Engineer: The target is the NikM subunit of a nickel transport complex from Edwardsiella, part of a bacterial nickel uptake system; the chain used may be only one domain of it.
Target sequence: MLAKTMHLLIPLGLLLILNAASAHEFLIKPEKSQLSAGESVRVEAISSHIFMVNEEMENLSDVTLALYQGGVSTPLPLHEQPQHNTLDAQVVLPQAGSALLVGHRLPQIWCETTEGMLPGDRATLEAQGKKVISVNRYEKFAKTLLNPTPGDTTYQQALGQKLELILLTNPADIKGNGKIKVQSLLDGQPLQSTINITYDGYSQEYKTYLANQQSDSQGIAEFTITQPGLWLLHAGITQSQPQADINKHDLRATLVFPIAE
The binder is a nanobody, a single antibody domain that mostly uses three loops, CDR1 to CDR3.
Starting binder sequence: QVQLVESGGGLVQPGRSLRLSCAASGYSISFAEMAWYRQAPGKQRELVASILTEARINYADSVKGRFTISRDNGKNTVYLQMNSLKPEDTAVYYCNVDFSEYWGQGTQVTVSS

The two are predicted to dock like this:
Amino acid sequence: MLAKTMHLLIPLGLLLILNAASAHEFLIKPEKSQLSAGESVRVEAISSHIFMVNEEMENLSDVTLALYQGGVSTPLPLHEQPQHNTLDAQVVLPQAGSALLVGHRLPQIWCETTEGMLPGDRATLEAQGKKVISVNRYEKFAKTLLNPTPGDTTYQQALGQKLELILLTNPADIKGNGKIKVQSLLDGQPLQSTINITYDGYSQEYKTYLANQQSDSQGIAEFTITQPGLWLLHAGITQSQPQADINKHDLRATLVFPIAE
Amino acid sequence: QVQLVESGGGLVQPGRSLRLSCAASGYSISFAEMAWYRQAPGKQRELVASILTEARINYADSVKGRFTISRDNGKNTVYLQMNSLKPEDTAVYYCNVDFSEYWGQGTQVTVSS
Repeated sequence: MLAKTMHLLIPLGLLLILNAASAHEFLIKPEKSQLSAGESVRVEAISSHIFMVNEEMENLSDVTLALYQGGVSTPLPLHEQPQHNTLDAQVVLPQAGSALLVGHRLPQIWCETTEGMLPGDRATLEAQGKKVISVNRYEKFAKTLLNPTPGDTTYQQALGQKLELILLTNPADIKGNGKIKVQSLLDGQPLQSTINITYDGYSQEYKTYLANQQSDSQGIAEFTITQPGLWLLHAGITQSQPQADINKHDLRATLVFPIAE
Repeated sequence: QVQLVESGGGLVQPGRSLRLSCAASGYSISFAEMAWYRQAPGKQRELVASILTEARINYADSVKGRFTISRDNGKNTVYLQMNSLKPEDTAVYYCNVDFSEYWGQGTQVTVSS
């Protein structure tokens, strides 16, 4: 009786784990997006269902944050805020103009096993007597545009994140509504993928985006912007890596940008 | 296009040191995981060391305590300091960015008495 139930539960358990693993998005949310030179702003490194309440605080050792402005990247210290299920930083804008916050949820190794998804590498889990089916690597990237400024080209900078979204339209050129182009890159090359878009406050529902588009052969998609506020773009891909140590590499990227009134 | 150029290999006696460099162009390494691999004749390519952050560095057991991976993001370059070299370290050494399909031509390291 338990053996028959175990066979039925293994496929369902894998489906539930995969859905749960894909549910949390990693993004960098600033308290405000328009800044003067020398001004400080609090930012959060968030693991949640898009712009919803933080469901889980990432381990401090699994997240990095940097500020990019004017060709210089500066690491930003993160601090645990367990009472708010988040990591945060204070960010000072060094110069006038636009900047990018660059977030990285560092790779985590999880294995598909006959008992479901478990954290750890093959060696650790096999030492515990687990039967490993697949060794999976999960990695998330985030960028947030601060202070969009007319004539400033920071919005379109490629910073070399493994999966990277790049705005091709300056948000400073959009007032309330308009069109925005985005490019998806994998290892610096155009990627055809599904790109999703939404804005802060759009939905309280799990995994609910406003719209999606397939990017073209140059990795480019276009979206209609319908209101001011904080917007989010998302892309994801899973690479098959037939190496002894890693079977799948799941990559996700978010890009947050503001639209002014 | 991403390009990776390894250098610093050579012929050395056991117990000596070498420092390998890998210069990247067409792709910033500042936010990338960089790695060194090696391939001895008749063997499969194996991971030697990888670096993502100063706190996220991995080494193969065979090189722990002897090899040190490092990076200089300003020069878009990753390094492998190889100390206490042994004949079994003889291989072509390759660097890799972000576990991508992009590889350099490699640099030969030969350790023989």
Both chains are numbered sequentially as shown, not by an antibody scheme. What does the site look like?

Analyst: It is a mixed surface of strands and loops. A66 and V102 on strands and L106, P107 and L159 on loops offer greasy contact. Among them sit charged residues: R137 and E139 on strands, K162 and D187 on loops, and D62 close by. Everything here, structures and outcomes alike, is computed; nobody has measured whether any of these designs binds.

Engineer: Take D98Q first. The binder's D98 is in CDR3, where its backbone H-bonds to the target's K162, its side chain rests on K162, and its negative charge lies near the target's D187. What does glutamine do there?

Analyst: The swap is plainly favored by the calculation, so D98Q is carried forward into the baseline. Q98 keeps the backbone H-bond to K162 but not the side-chain packing on it. Nearby, F31 now reaches Q161, and the backbone of F99 also H-bonds to K162. A likely reason is charge: neutral glutamine doesn't repel D187 as aspartate would.

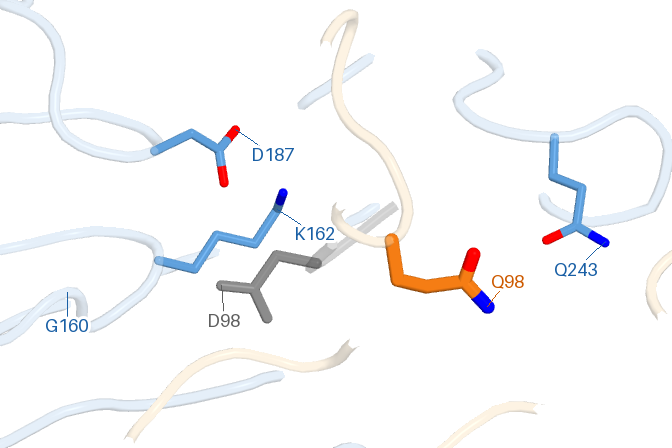
D98Q in close-up, with the old side chain gray, the new one orange and the target's G160, K162, D187 and Q243 blue. Dashes in these pictures mark polar contacts in a single prediction; the text follows the consensus of the predictions, so the two can differ.

Engineer: The next variant joins R56Y + S100V. In the baseline, R56 in CDR2 forms a salt bridge with the target's D62, H-bonds to the backbone of S61 and packs on L106. S100 in CDR3 sits against D187. How does the pair fare?

Analyst: The predicted effect is strongly negative, and the baseline stays as it is. The model gives no reliable placement for either new side chain, so there are no new contacts to read. Tyrosine cannot replace arginine's positive charge opposite D62, which may be part of the problem, but the two swaps came together and the blame cannot be divided.

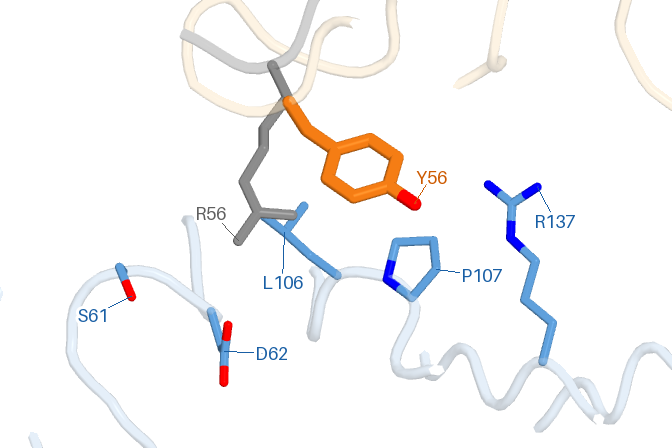
R56Y in close-up, with the target's S61, D62, L106, P107 and R137.

Engineer: Now A32Y + L52H. A32 in CDR1 only grazes the target's G160, while L52 in CDR2 nestles against H104, L106 and P107.

Analyst: This variant is strongly disfavored by the calculation, and the baseline is unchanged. Once more the interface isn't predicted with any confidence. Histidine is more polar than leucine, which suits L106 and P107 less well, and tyrosine is far bulkier than alanine. Either could be responsible; this variant can't say which.

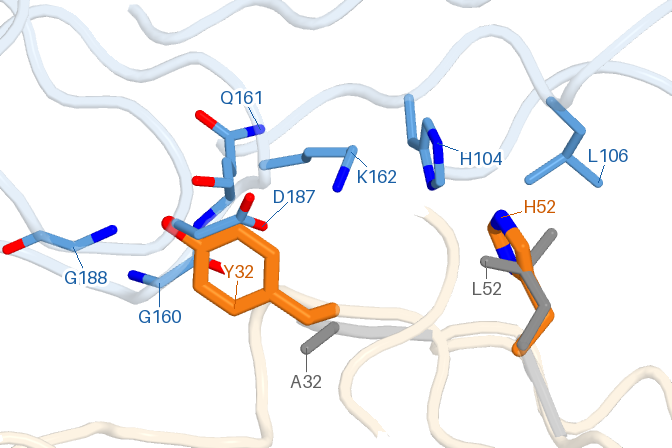
A32Y and L52H laid onto the earlier design's pose, near the target's H104, L106, G160 and D187.

Engineer: What about V97N? V97 is a CDR3 residue with only a slight contact to D187.

Analyst: The predicted effect is close to neutral, so V97N isn't carried forward. N97 lightly touches both K162 and D187. Elsewhere the model drops the backbone H-bonds from F99 to K162 and Q239, along with the packing of Y102 on D187. Those losses would suggest some harm, so the contacts don't really explain the even result. A small, uncharged polar side chain is at least tolerated here.

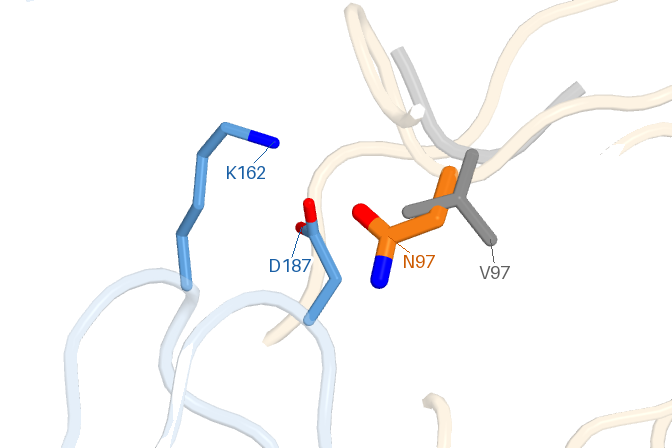
V97N in close-up, beside the target's K162 and D187.

Engineer: S100R puts a positive charge where serine packs on the target's D187. On paper, that looks like an attractive pairing.

Analyst: On paper, yes, yet the calculation disfavors it strongly, and serine stays in the baseline. No trustworthy position emerges for R100, so there is no sign that the hoped-for salt bridge forms. Arginine is much larger than serine, and lack of room is a possible reason, though the prediction doesn't show it directly.

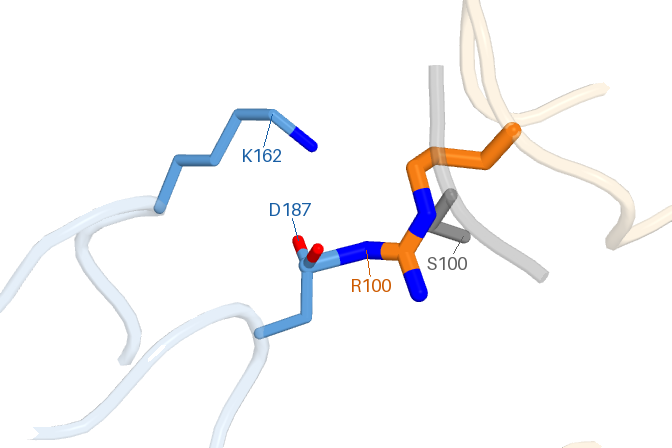
S100R in close-up, with the target's K162 and D187.

Engineer: Then E33D + T53I. E33 in CDR1 has a salt bridge with the target's R137, although E139, another acid, is close. T53 in CDR2 makes light contact with T64 and L106.

Analyst: The predicted effect is negative, and large; both original residues remain. The binding arrangement becomes uncertain, so the fate of the salt bridge can't be read. Aspartate carries the same charge as glutamate on a shorter side chain, so it may reach R137 less well. Isoleucine swaps a polar group for a greasy one. The variant doesn't separate the two effects.

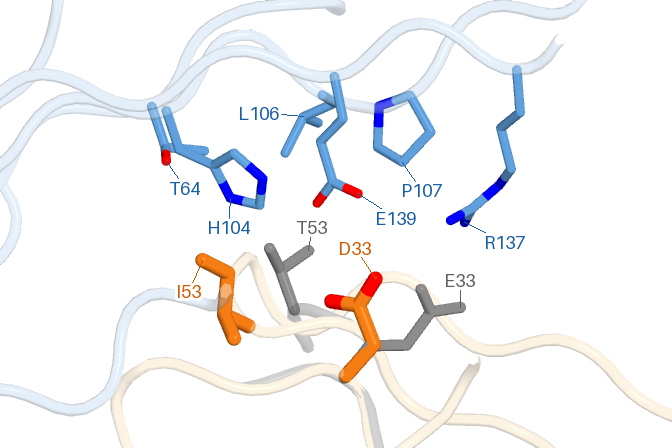
E33D and T53I laid onto the earlier design's pose, near the target's T64, L106, R137 and E139.

Engineer: Position 99 in CDR3 looks busy. F99 packs on the target's R137, P242, Q243 and H249, and its backbone H-bonds to K162 and Q239. Does F99D gain by offering R137 an opposite charge?

Analyst: It does gain the salt bridge, but the swap is still plainly disfavored by the calculation, and F99 stays. D99 keeps the backbone H-bond to K162 and loses the one to Q239, as well as the ring's packing. E33 gives up its own salt bridge with R137. F31 and S28 pick up contacts with L159, and F31 also meets Y68. The likely reason is that one new charge pair doesn't repay the lost aromatic surface, especially when another pair disappears.

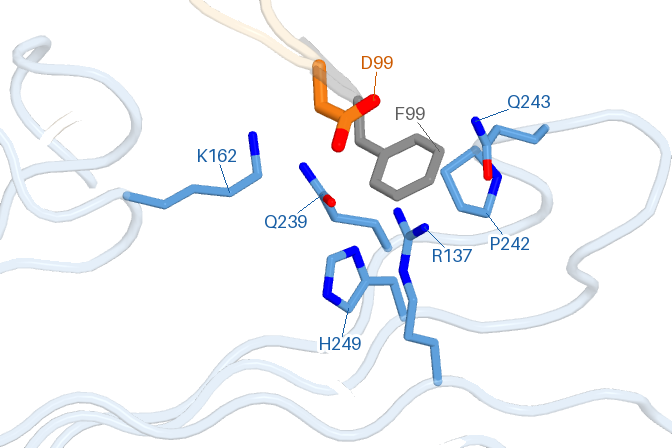
F99D in close-up, with the target's R137, K162, Q239, P242, Q243 and H249.

Engineer: F99H would keep a ring at the same spot. Is that enough?

Analyst: Not by this prediction: the effect is again plainly negative, and the baseline holds. H99 packs on R137, H-bonds to it and retains the backbone H-bond to K162, but the contacts with P242, Q243 and H249 go. E33 loses its salt bridge with R137 here too. Histidine's ring is smaller and more polar than phenylalanine's, which probably makes it a weaker partner for this patch.

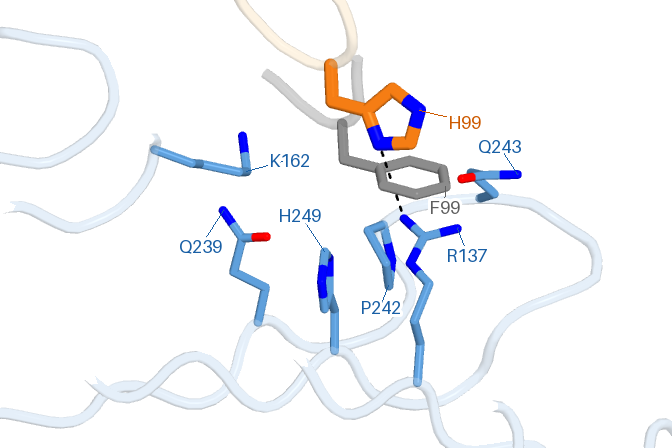
F99H in close-up, with the target's R137, K162, Q239, P242, Q243 and H249.

Engineer: Turn to CDR1 and F31G. F31 packs on the target's A66, V102, L159 and Q161.

Analyst: The calculation disfavors this swap strongly, so phenylalanine is kept. The predicted complex loses its definition. Glycine has no side chain to fill the space between A66, V102 and L159, and that lost greasy contact is the simplest explanation.

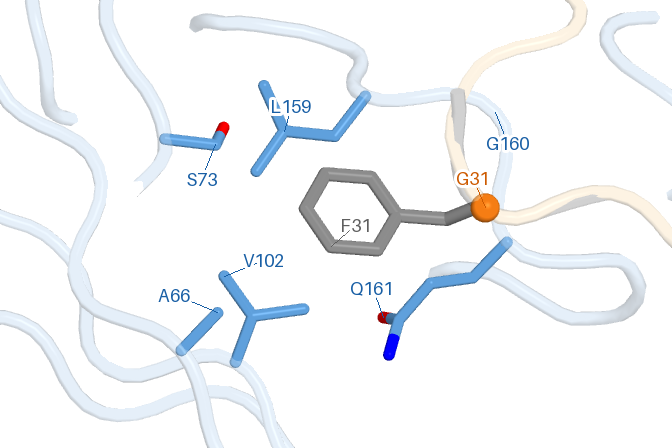
F31G laid onto the earlier design's pose, near the target's A66, S73, V102, L159, G160 and Q161.

Engineer: And F31W, which goes the other way in size?

Analyst: Here the predicted effect is about neutral, and the baseline keeps F31. W31 packs on S73, V102, L159 and Q161, leaving A66. Y37, N96 and Q98 each gain an H-bond to the target's Q243, while Y27 loses its H-bond to the backbone of G160 and its packing on G160 and G188. Tryptophan is also large, flat and mostly greasy, which probably explains why the site accepts it. The gains and losses around it may roughly cancel.

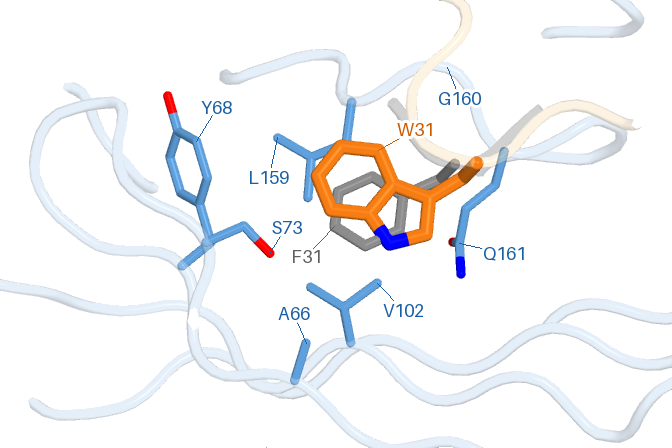
F31W in close-up, with the target's A66, Y68, S73, V102, L159, G160 and Q161.

Engineer: The next variant is Y27L + F99Y. Y27 in CDR1 H-bonds to the backbone of G160 and packs on G160, D187 and G188. F99 has the contacts already described.

Analyst: Together the swaps are plainly favored by the calculation, and both join D98Q in the baseline. L27 keeps only its packing on D187. Y99 packs on R137, Q241, I246 and H249, H-bonds to D245 through its side chain, and makes backbone H-bonds to K162 and Q241. V2 and the backbone of G26 now contact Q189, S28 meets L159, and S100 leaves D187. Tyrosine keeps the aromatic ring and adds a polar group that can pair with D245, a plausible source of the gain. Even so, the leucine was never tried alone, so the credit stays shared.

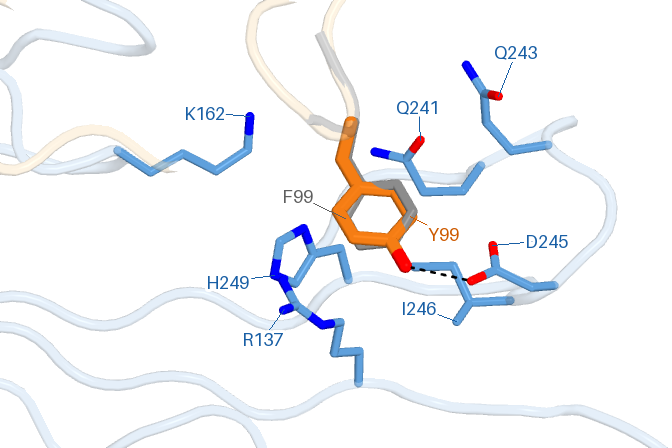
F99Y in close-up, with the target's R137, K162, Q241, Q243, D245, I246 and H249.

Engineer: With that new baseline, V97K aims a positive charge at D187, which V97 only grazes.

Analyst: K97 does form the salt bridge with D187, and the predicted effect is still strongly negative. V97 stays. R56 pairs with D62, T53 packs on L106 and Y99 H-bonds to R137, but V2 and G26 lose Q189, and L27 loses D187. Those lost CDR1 and framework contacts may matter, though the contact changes alone don't account for so large a penalty.

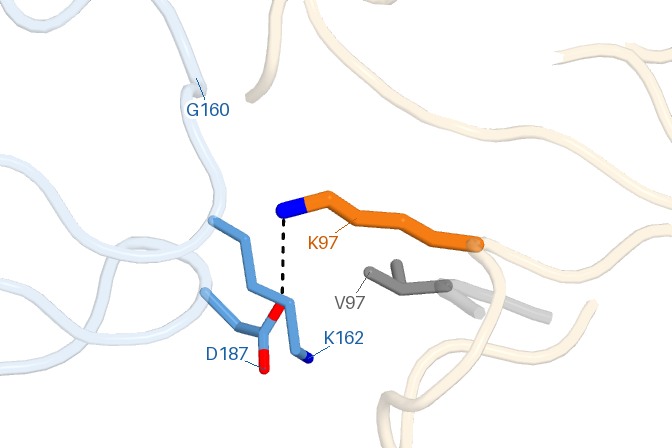
V97K in close-up, with the target's G160, K162 and D187.

Engineer: Does Y99D behave any differently now that tyrosine is the starting point?

Analyst: No, it is strongly disfavored by the calculation, and Y99 is retained. D99 gains a salt bridge with R137 and an H-bond to Q243 and keeps the backbone H-bond to K162. It loses the ring's packing and the H-bond to D245. E33 drops its salt bridge with R137, F31 leaves Q161 and G26 leaves Q189, while R56 picks up T64. As before, the likely reason is that a small charged group can't replace a broad aromatic one.

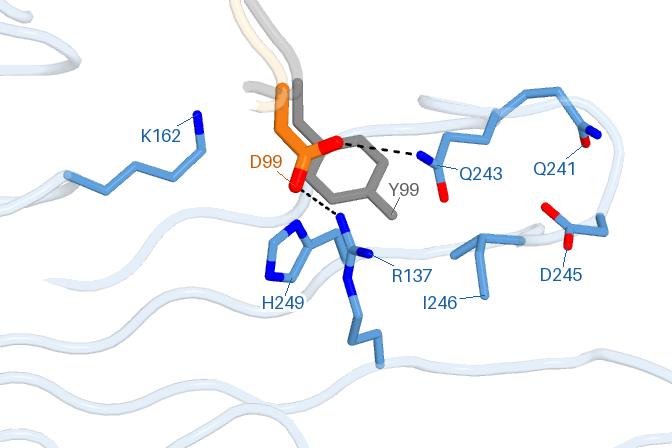
Y99D in close-up, with the target's R137, K162, Q241, Q243, D245, I246 and H249.

Engineer: Back to position 31 with F31R. In this baseline F31 packs on A66, S73, V102, L159 and Q161, and its backbone H-bonds to the backbone of L159.

Analyst: The predicted effect is negative by a wide margin, so F31 remains. The model can't place the arginine dependably. A charged side chain is a poor match for greasy neighbors such as A66, V102 and L159, which is the probable reason.

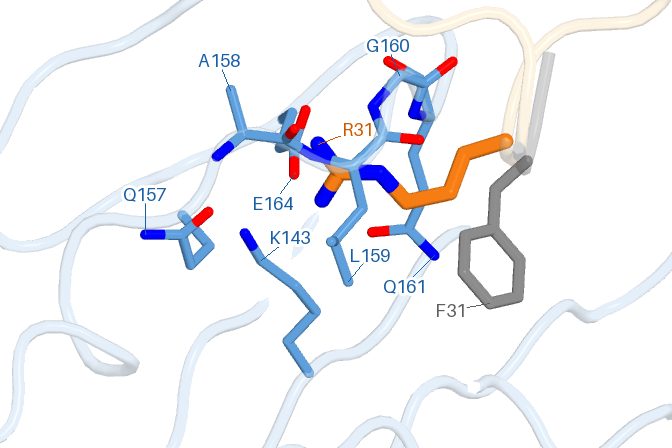
F31R laid onto the earlier design's pose, near the target's K143, Q157, A158, L159, G160, Q161 and E164.

Engineer: L52F keeps position 52 greasy. L52 now packs on the target's H104 and P107.

Analyst: Even so, the calculation disfavors it strongly, and leucine is kept. F52 has no dependable placement. Since phenylalanine is greasy too, its larger, rigid ring is the likelier trouble, but that remains a guess.

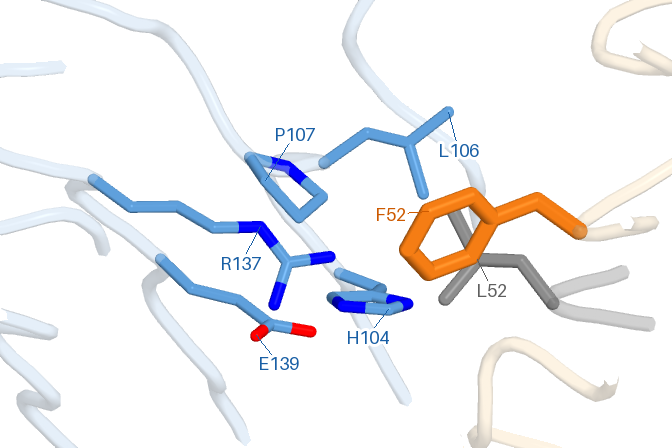
L52F in close-up, with the target's H104, L106, P107, R137 and E139.

Engineer: F31Y is about as gentle as a swap gets: the same ring plus a hydroxyl. The old contacts are those listed for F31R.

Analyst: It is nonetheless strongly disfavored by the calculation, and F31 stays in the baseline. The interface can't be resolved with confidence, so the contacts don't explain the result. The added polar group may sit badly in a largely greasy setting.

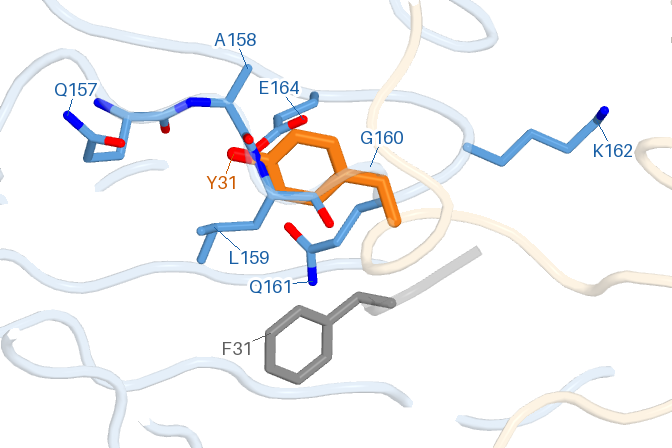
F31Y laid onto the earlier design's pose, near the target's Q157, A158, L159, G160, Q161, K162 and E164.

Engineer: Which design stands as the overall best?

Analyst: The one carrying D98Q, Y27L and F99Y, which the calculation favors strongly over the starting binder, with a confidently predicted interface.
Final binder sequence: QVQLVESGGGLVQPGRSLRLSCAASGLSISFAEMAWYRQAPGKQRELVASILTEARINYADSVKGRFTISRDNGKNTVYLQMNSLKPEDTAVYYCNVQYSEYWGQGTQVTVSS

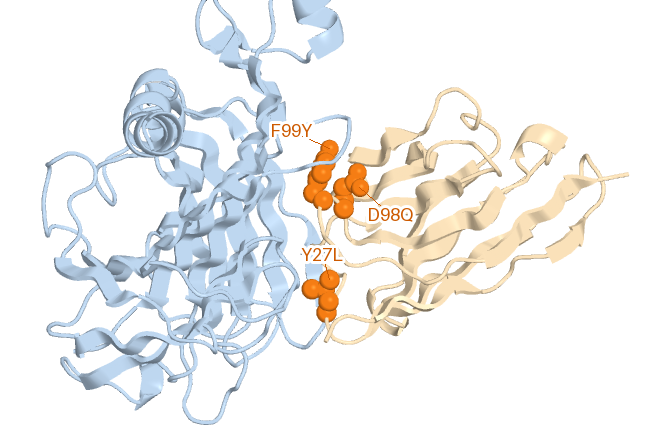
The whole final complex, with the target pale blue, the binder pale orange and the side chains that differ from the start shown as orange spheres.

Engineer: So what does this target want from a binder?

Analyst: The predictions favor a large, mostly greasy aromatic at position 31, against A66, V102 and L159. Phenylalanine serves, and tryptophan was about equal in the earlier baseline; glycine, arginine and tyrosine are all disfavored. Position 99 also wants a broad aromatic ring, since aspartate and histidine both fall short. Tyrosine looks best there, with the caution that it arrived alongside Y27L.

At position 52, leucine suits H104 and P107. Phenylalanine is disfavored, and histidine failed only in company with A32Y. Glutamate at 33 pairs with R137, and arginine at 56 reaches the backbone of S61 and packs on L106; both look worth keeping, though each was changed only as part of a pair.

Near D187, the predictions favor neutral glutamine over aspartate at 98 and a small serine over arginine at 100. Position 97 tolerates valine or asparagine but not lysine. The broader lesson is to avoid buying a salt bridge at the expense of the surrounding fit: K97 and D99 both form one in the model, and both are disfavored.